# Substitutions in a minibinder against a SnoaL-like protein

A tryptophan on a helix, with a second tryptophan and an arginine on nearby strands, marked the binding site on the target, a SnoaL-like protein from Actinomycetota. The 70-residue minibinder met this site mainly through its first helix, with further contacts from its second. All structures and effects on binding were predicted computationally, not measured.

Target sequence: MGTGSLAVVDAWLNAVNRRDADALQRLTHTQVQIAGPRGNGIMDRAVLADWLARAGFSADQLRWFCGGDGSVVVEQDARWTEVSSNDELGRACIASRFVIRDGRVASYQRHDDGLRAALTAAGLSTDDEVLDRAHH

Starting binder, the first reference: MSRRERLIEEFNYALFFFEEALFIYLIAVASVRRKGSKSRRDRRLVRKYFREVEREFRELMRALRRLLRQ

In silico complex, binder last:
């Protein structure tokens, strides 16, 4: 589970960084859970294309964590740019939490308050860190 | 898909973009404050993103009202 799930998330995040909406959607279930933990965030994966068009989000992946149930957490050095000018608006160290099912993203949640919150929500700990993650 | 399910999805869509607009606004404000910038460009940019938050909030409330009428 772990190696395959890590590869899906890596490809998904690389598609975000290169703004490849078609690849991003192919790596995502047609109905995906995106919004926060309080409510039902199920929506059509087409939202991701709209997100890439409207937000200048990109990130360098720092630390990777993987569970046995298809859960992946990635600590990220994220940045937002102004889409029309490409000027940097700001940066934050955040974490993203994924659930992978059948080789595609079923759930994506950004944790703007960082790694600890994401790990807790995923039921993971620092013991679940993948230290030999291949680059690229 | 039922009308209620469609309205829930429309609400979720609006919520997602409202949260993103809000976070982008807060990032921009924090960046300007950290730099101590008083530039007209930075003030205009912050105001632009505040207006985006207002627009997305209105869309979110519209989606919510439609859902609650079901």
């Amino acid at each position: 589970m772990g190696t395959g799930s890590l590869a899906v998330v890596d490809a998904w995040l690389n598609a975000v960084n290169r703004r490849d909406a078609d690849a991003l959607q192919r790596l995502t279930h047609t109905q995906v859970q995106i919004a926060g933990p309080r409510g039902n965030g199920i929506m059509d994966r087409a939202v991701l294309a709209d997100w890439l068009a409207r937000a200048g989000f990109s990130a360098d992946q720092l630390r990777w964590f993987c569970g046995g149930d298809g859960s992946v957490v990635v600590e990220q050095d994220a940045r937002w740019t102004e889409v029309s000018s490409n000027d940097e608006l700001g940066r934050a160290c955040i974490a993203s939490r994924f659930v992978i099912r059948d080789g595609r993203v079923a759930s994506y949640q950004r944790h703007d308050d960082g790694l600890r919150a994401a790990l807790t929500a995923a039921g993971l700990s620092t013991d679940d860190e993948v230290l030999d993650r291949a680059h690229h | 898909m039922s009308r209620r399910e469609r309205l829930i999805e429309e609400f979720n869509y609006a919520l997602f973009f409202f949260e993103e607009a809000l976070f982008i606004y807060l990032i921009a404000v924090a960046s300007v404050r950290r730099k101590g910038s008083k530039s007209r460009r930075d003030r205009r940019l912050v105001r632009k993103y505040f207006r985006e938050v207002e627009r997305e909030f209105r869309e979110l409330m519209r989606a919510l009202r439609r859902l609650l009428r079901q």

## E9I + Y13R + E56D

If E9I + Y13R + E56D was made, the binder was predicted to bind about equally well, so the reference stayed. On helix 1, Ile9 added packing against target Ile42, and Arg13 replaced a hydrogen bond to target Asp50 with a salt bridge. On helix 2, Asp56 preserved the pairing with target Arg54.

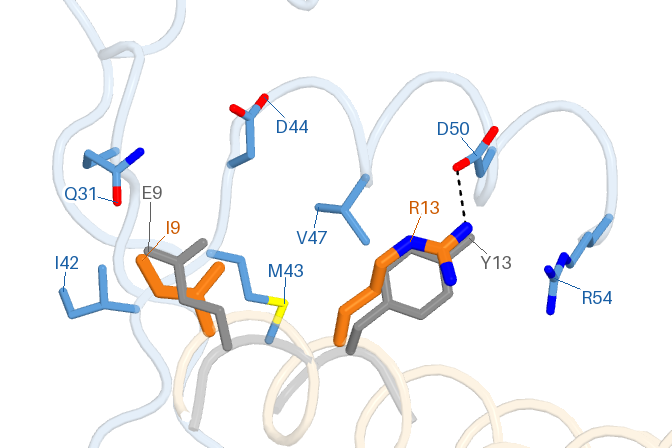
Y13R and E9I near target Ile42, Met43, Val47 and Asp50, with old side chains gray, new ones orange and target residues blue. Throughout, dashed lines are the polar contacts of just the one model drawn; the text follows the consensus of the predictions, so the two can differ.

## E9K + F17L + E20R + E56I

For E9K + F17L + E20R + E56I, predicted binding went sharply downward. The variant could not be placed reliably, leaving its contacts unknown. Binder Glu20 and Glu56 had paired with target Arg110 and Arg54, so removing both acids plausibly spoiled the charge match.

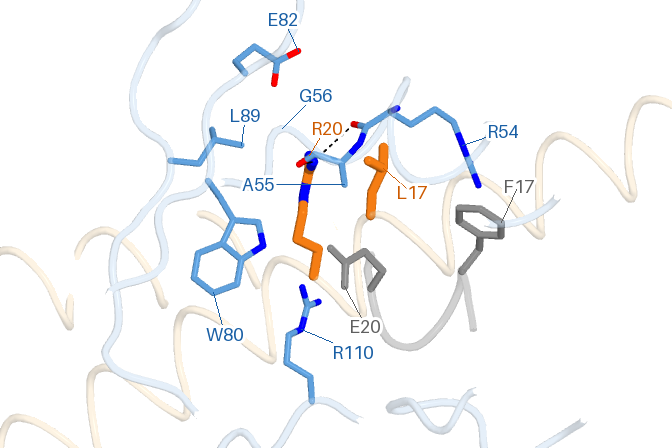
E20R and F17L with target Arg54, Trp80 and Arg110.

## E9L + F18Y + F23T

E9L + F18Y + F23T left a stronger predicted binder, which became the reference. Binder Phe23 had rested against target Trp80 and Asp112; Thr23 kept the tryptophan contact and hydrogen-bonded to the aspartate, probably a better use of that polar spot. At binder position 9, packing moved from target Met43 to Ile42, while binder Tyr18 made no lasting contact. No single substitution could be credited.

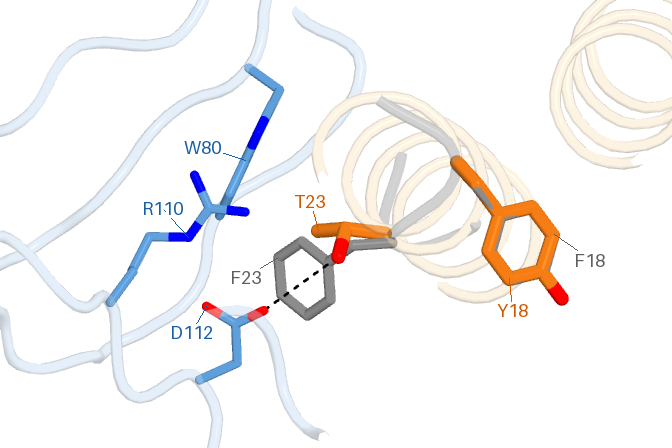
F23T and F18Y with target Trp80, Arg110 and Asp112.

## Y13W + F17W + R34E

Carrying Y13W + F17W + R34E, the modelled complex appeared far less stable than the reference. Binder position 13 lost its hydrogen bond to target Asp50, and position 17 left target Val47. Binder Asn12 and Glu20 also lost hydrogen bonds, suggesting that the bulky indoles displaced the helix. Position 34 remained outside the interface.

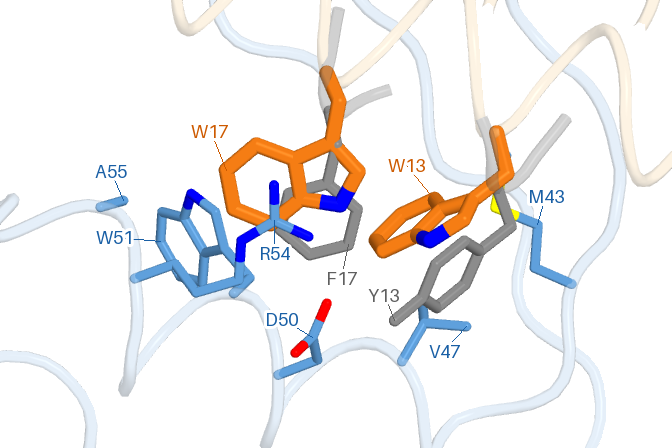
F17W and Y13W with target Met43, Val47, Asp50 and Trp51.

## F16V + I24S + K48Y

In this model, F16V + I24S + K48Y appeared to make binding much worse. Binder Phe16 had nestled among target Ile34, Met43, Val47 and Trp51, whereas valine reached only Met43. Binder Ser24 gave up packing against target Ala55 and Trp80, and Tyr48 on helix 2 lost the salt bridge to target Glu82. Reduced burial and lost charge pairing could both have contributed.

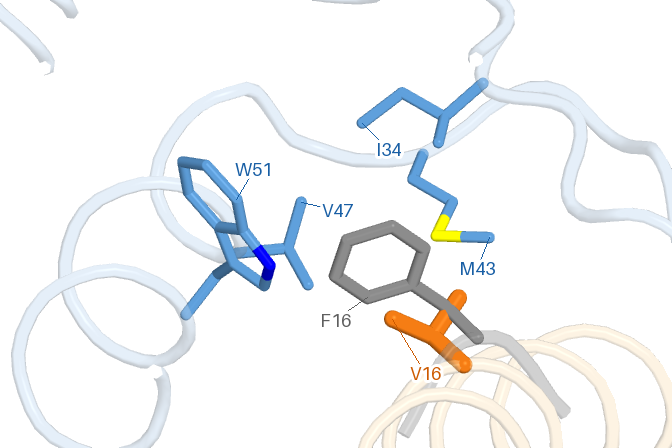
F16V with target Ile34, Met43, Val47 and Trp51.

## Y13T + F17Y + I27T

If Y13T + F17Y + I27T was made, the binder was expected to bind far worse. Binder Thr13 lost target Asp50, while Tyr17 hydrogen-bonded to that acid but left target Val47 and Trp51, perhaps a poor exchange for nonpolar packing. Binder Thr27 kept the partners of the isoleucine.

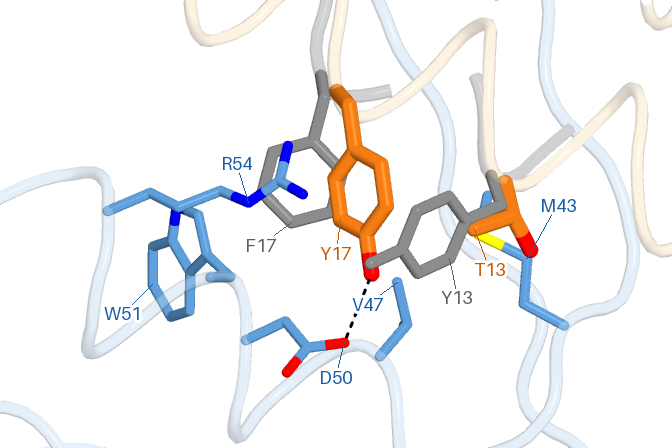
F17Y and Y13T with target Val47, Asp50, Trp51 and Arg54.

## L9V + E20W + R34D

With L9V + E20W + R34D, the direction of predicted binding was steeply downward. Binder Trp20 packed broadly, reaching target Phe57, but sacrificed the glutamate's salt bridge to target Arg110 and hydrogen bond to Trp80. Extra surface apparently did not compensate. Binder Val9 only grazed target Ile42 and Met43, and binder Asp34 found no partner.

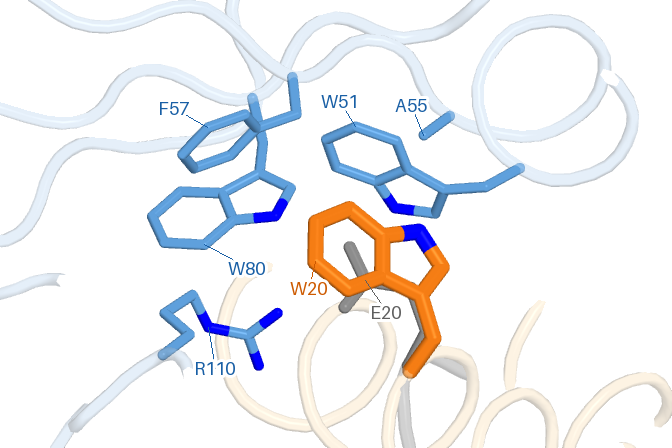
E20W with target Trp51, Phe57, Trp80 and Arg110.

## Y13E + F17L + R34Q + Y49H

Y13E + F17L + R34Q + Y49H gave a binder computed to be stronger, and it became the reference. Binder Glu13 exchanged target Asp50 for Met43 packing and a hydrogen bond to the Asp44 backbone. Binder Leu17 retained every partner of the phenylalanine, so a ring seemed unnecessary there. On helix 2, His49 kept the hydrogen bond to target Glu82 with less packing, while Gln34 on helix 1 stayed clear of the target.

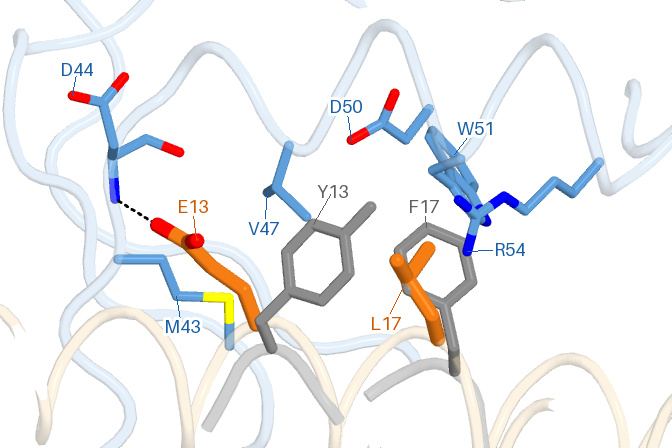
F17L and Y13E with target Met43, Asp44, Val47 and Trp51.

## M1P + L17P + E20D + I27V

Carrying M1P + L17P + E20D + I27V, the predicted complex appeared much less stable than the reference. Binder Pro17 lost nearly all the leucine's packing and, lacking a backbone NH, may have distorted helix 1. Binder Asp20 still paired with target Arg110 but no longer bonded to Trp80. The binder's Val27 maintained its packing, and Pro1 lay free.

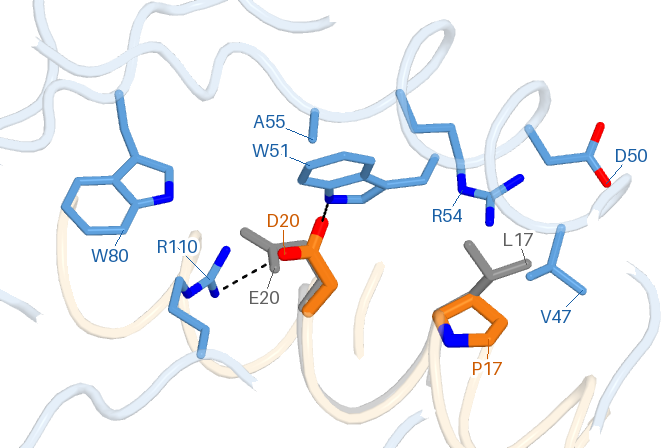
E20D and L17P with target Trp51, Arg54, Trp80 and Arg110.

## N12G + S31E + L45D

In this model, N12G + S31E + L45D appeared to leave the binder far worse at binding. Binder Asn12 had hydrogen-bonded to the target's Ile42 backbone, an anchor lost with glycine, which also tends to destabilize helices. Binder Asp45 lost contact with target Glu82 and Leu89, possibly repelled by the acid, although binder Glu31 gained packing against Leu89.

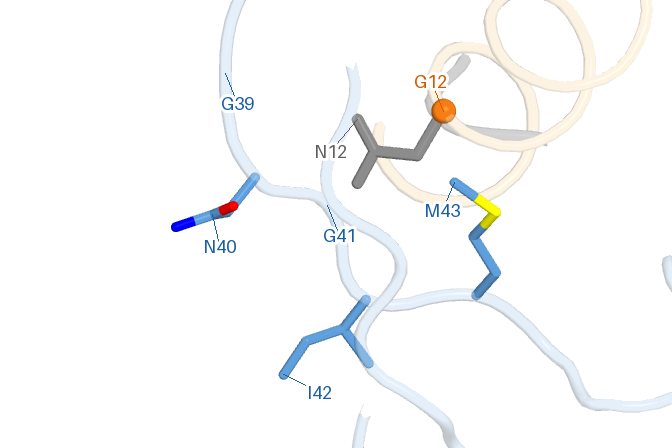
N12G with target Gly41, Ile42 and Met43.

## M1W + L17Y + I27N + K48Y

If M1W + L17Y + I27N + K48Y was made, much weaker binding was predicted. No dependable arrangement of the complex emerged, so new contacts could not explain the result. The substitutions removed the binder's nonpolar Leu17 and Ile27, along with the lysine that had paired with target Glu82.

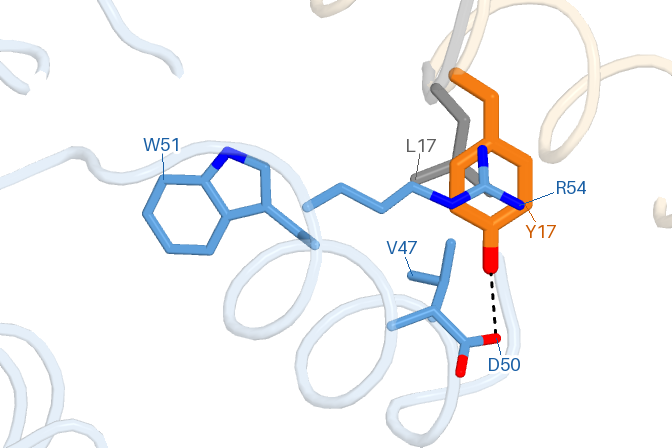
L17Y with target Val47, Asp50, Trp51 and Arg54.

## L17D + E20W + L45I

For L17D + E20W + L45I, computed binding fell steeply. Binder Asp17 formed a salt bridge with target Arg54 but abandoned Val47 and Trp51, a patch that probably suited a nonpolar residue better. Binder Trp20 again forfeited the charge pair with target Arg110, and binder Ile45 only brushed target Glu82 and Leu89.

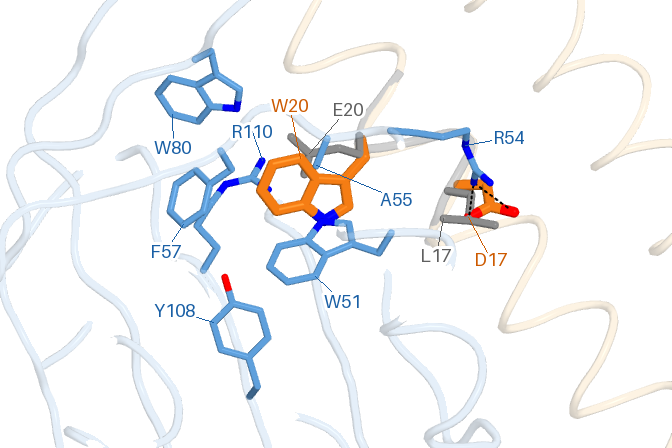
E20W and L17D with target Trp51, Arg54, Trp80 and Arg110.

## E19D + I27V + A28L

E19D + I27V + A28L left a stronger predicted binder and was carried forward as the reference. Binder Glu19 had lacked a stable partner, but the shorter Asp19 engaged target Gly36 and the loop residue Arg38, holding the latter through a salt bridge and backbone hydrogen bonds. Binder Leu28 took over target Leu89 from position 27, where valine met target Trp80 and Gly90. Both the loop contacts and the repacking may have helped.

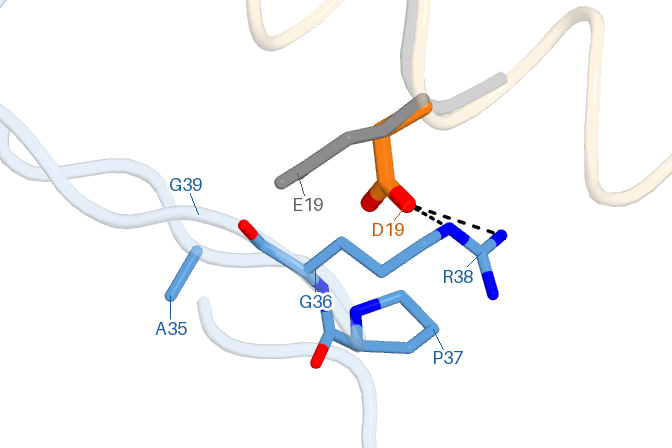
E19D with target Gly36, Pro37, Arg38 and Gly39.

## D19E + R41K + H49Y

Carrying D19E + R41K + H49Y, the modelled complex appeared about as stable as the reference, which was retained. Binder Glu19 held the backbone of target Arg38 without the salt bridge, suggesting that this pairing was dispensable here. On helix 2, Lys41 preserved the bridge to target Asp87, and Tyr49 traded a hydrogen bond to target Glu82 for packing against Leu89.

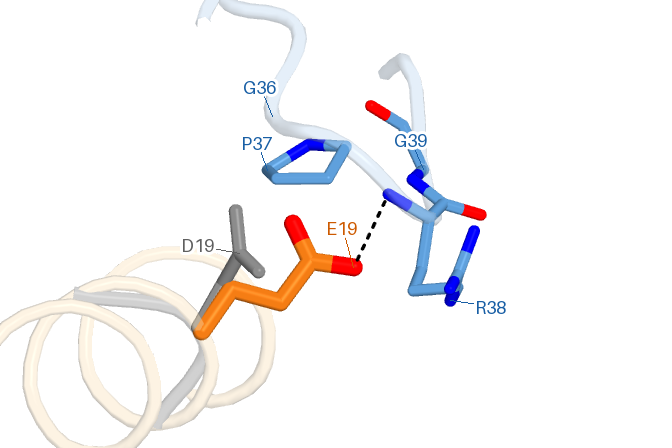
D19E with target Gly36, Pro37 and Arg38.

## E13I + L22K + K48I

In this model, E13I + L22K + K48I appeared to weaken binding greatly. Binder Ile13 kept its packing, but its side chain could not hydrogen-bond to the target's Asp44 backbone. Binder Lys22 put a positive charge beside target Arg38, where leucine had packed, and binder Ile48 lost the bridge to target Glu82. Each plausibly worsened the polar match.

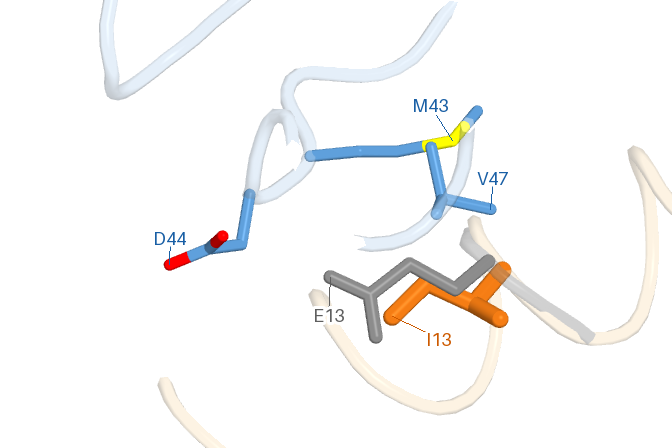
E13I with target Met43, Asp44 and Val47.

## L9V + E20V + L28W + E56Q

If L9V + E20V + L28W + E56Q was made, the binder was expected to bind far worse. Binder Val20 and Gln56 lost the salt bridges to target Arg110 and Arg54, respectively, and binder Val9 no longer reached target Ile42. New packing between binder Trp28 and target Glu82 was apparently too little to offset this.

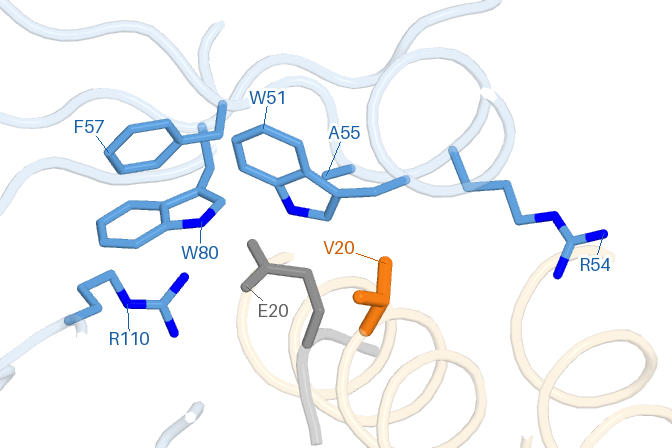
E20V with target Trp51, Arg54, Ala55 and Arg110.

## I8T + E20V + R41K

With I8T + E20V + R41K, predicted binding moved sharply downward. Binder position 8 lay off the interface and Lys41 kept its bridge to target Asp87, leaving E20V the likeliest cause. Valine still touched target Trp51 and Ala55 but could not replace the polar bonds to Trp80 and Arg110.

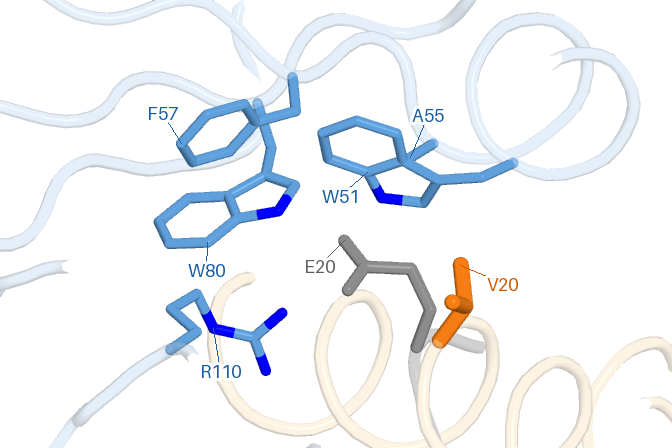
E20V with target Trp51, Ala55, Trp80 and Arg110.

## The final design and the target's preferences

The best design carried E9L + Y13E + F17L + F18Y + E19D + F23T + I27V + A28L + R34Q + Y49H. It was predicted to bind far better than the start, with a confidently modelled interface.

Final sequence: MSRRERLILEFNEALFLYDEALTIYLVLVASVRQKGSKSRRDRRLVRKHFREVEREFRELMRALRRLLRQ

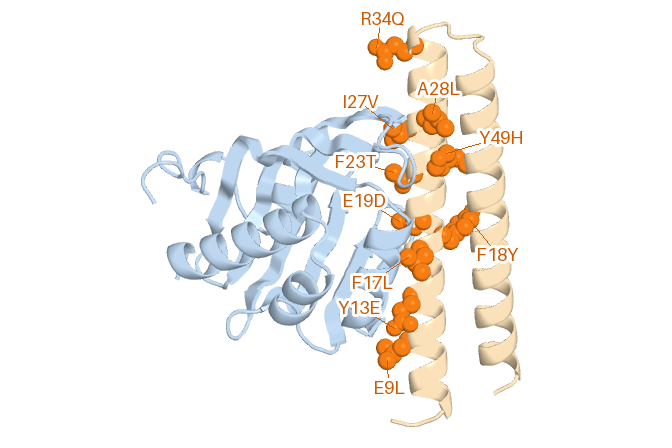
The final complex, with the target pale blue, the binder pale orange and side chains differing from the start as orange spheres.

The predictions favored a nonpolar face on binder helix 1: Phe16 and Leu17 against target Val47 and Trp51, Leu9 against Ile42 and Met43, and Ile24, Val27 and Leu28 around Trp80 and Leu89. Within that face they favored glutamate at position 20, paired with target Arg110. Around it, binder Asn12, Glu13 and an acid at 19 bonded to target backbone, and a small polar residue suited position 23. Helix 2 contributed Leu45 and positive charges at 41 and 48, facing target Asp87 and Glu82.

Because substitutions came in groups, individual preferences remained inferences. The predictions argued against replacing binder Glu20, shrinking Asn12 or Phe16, removing the charge at 48, placing lysine beside target Arg38, or giving binder position 17 tryptophan, tyrosine, aspartate or proline.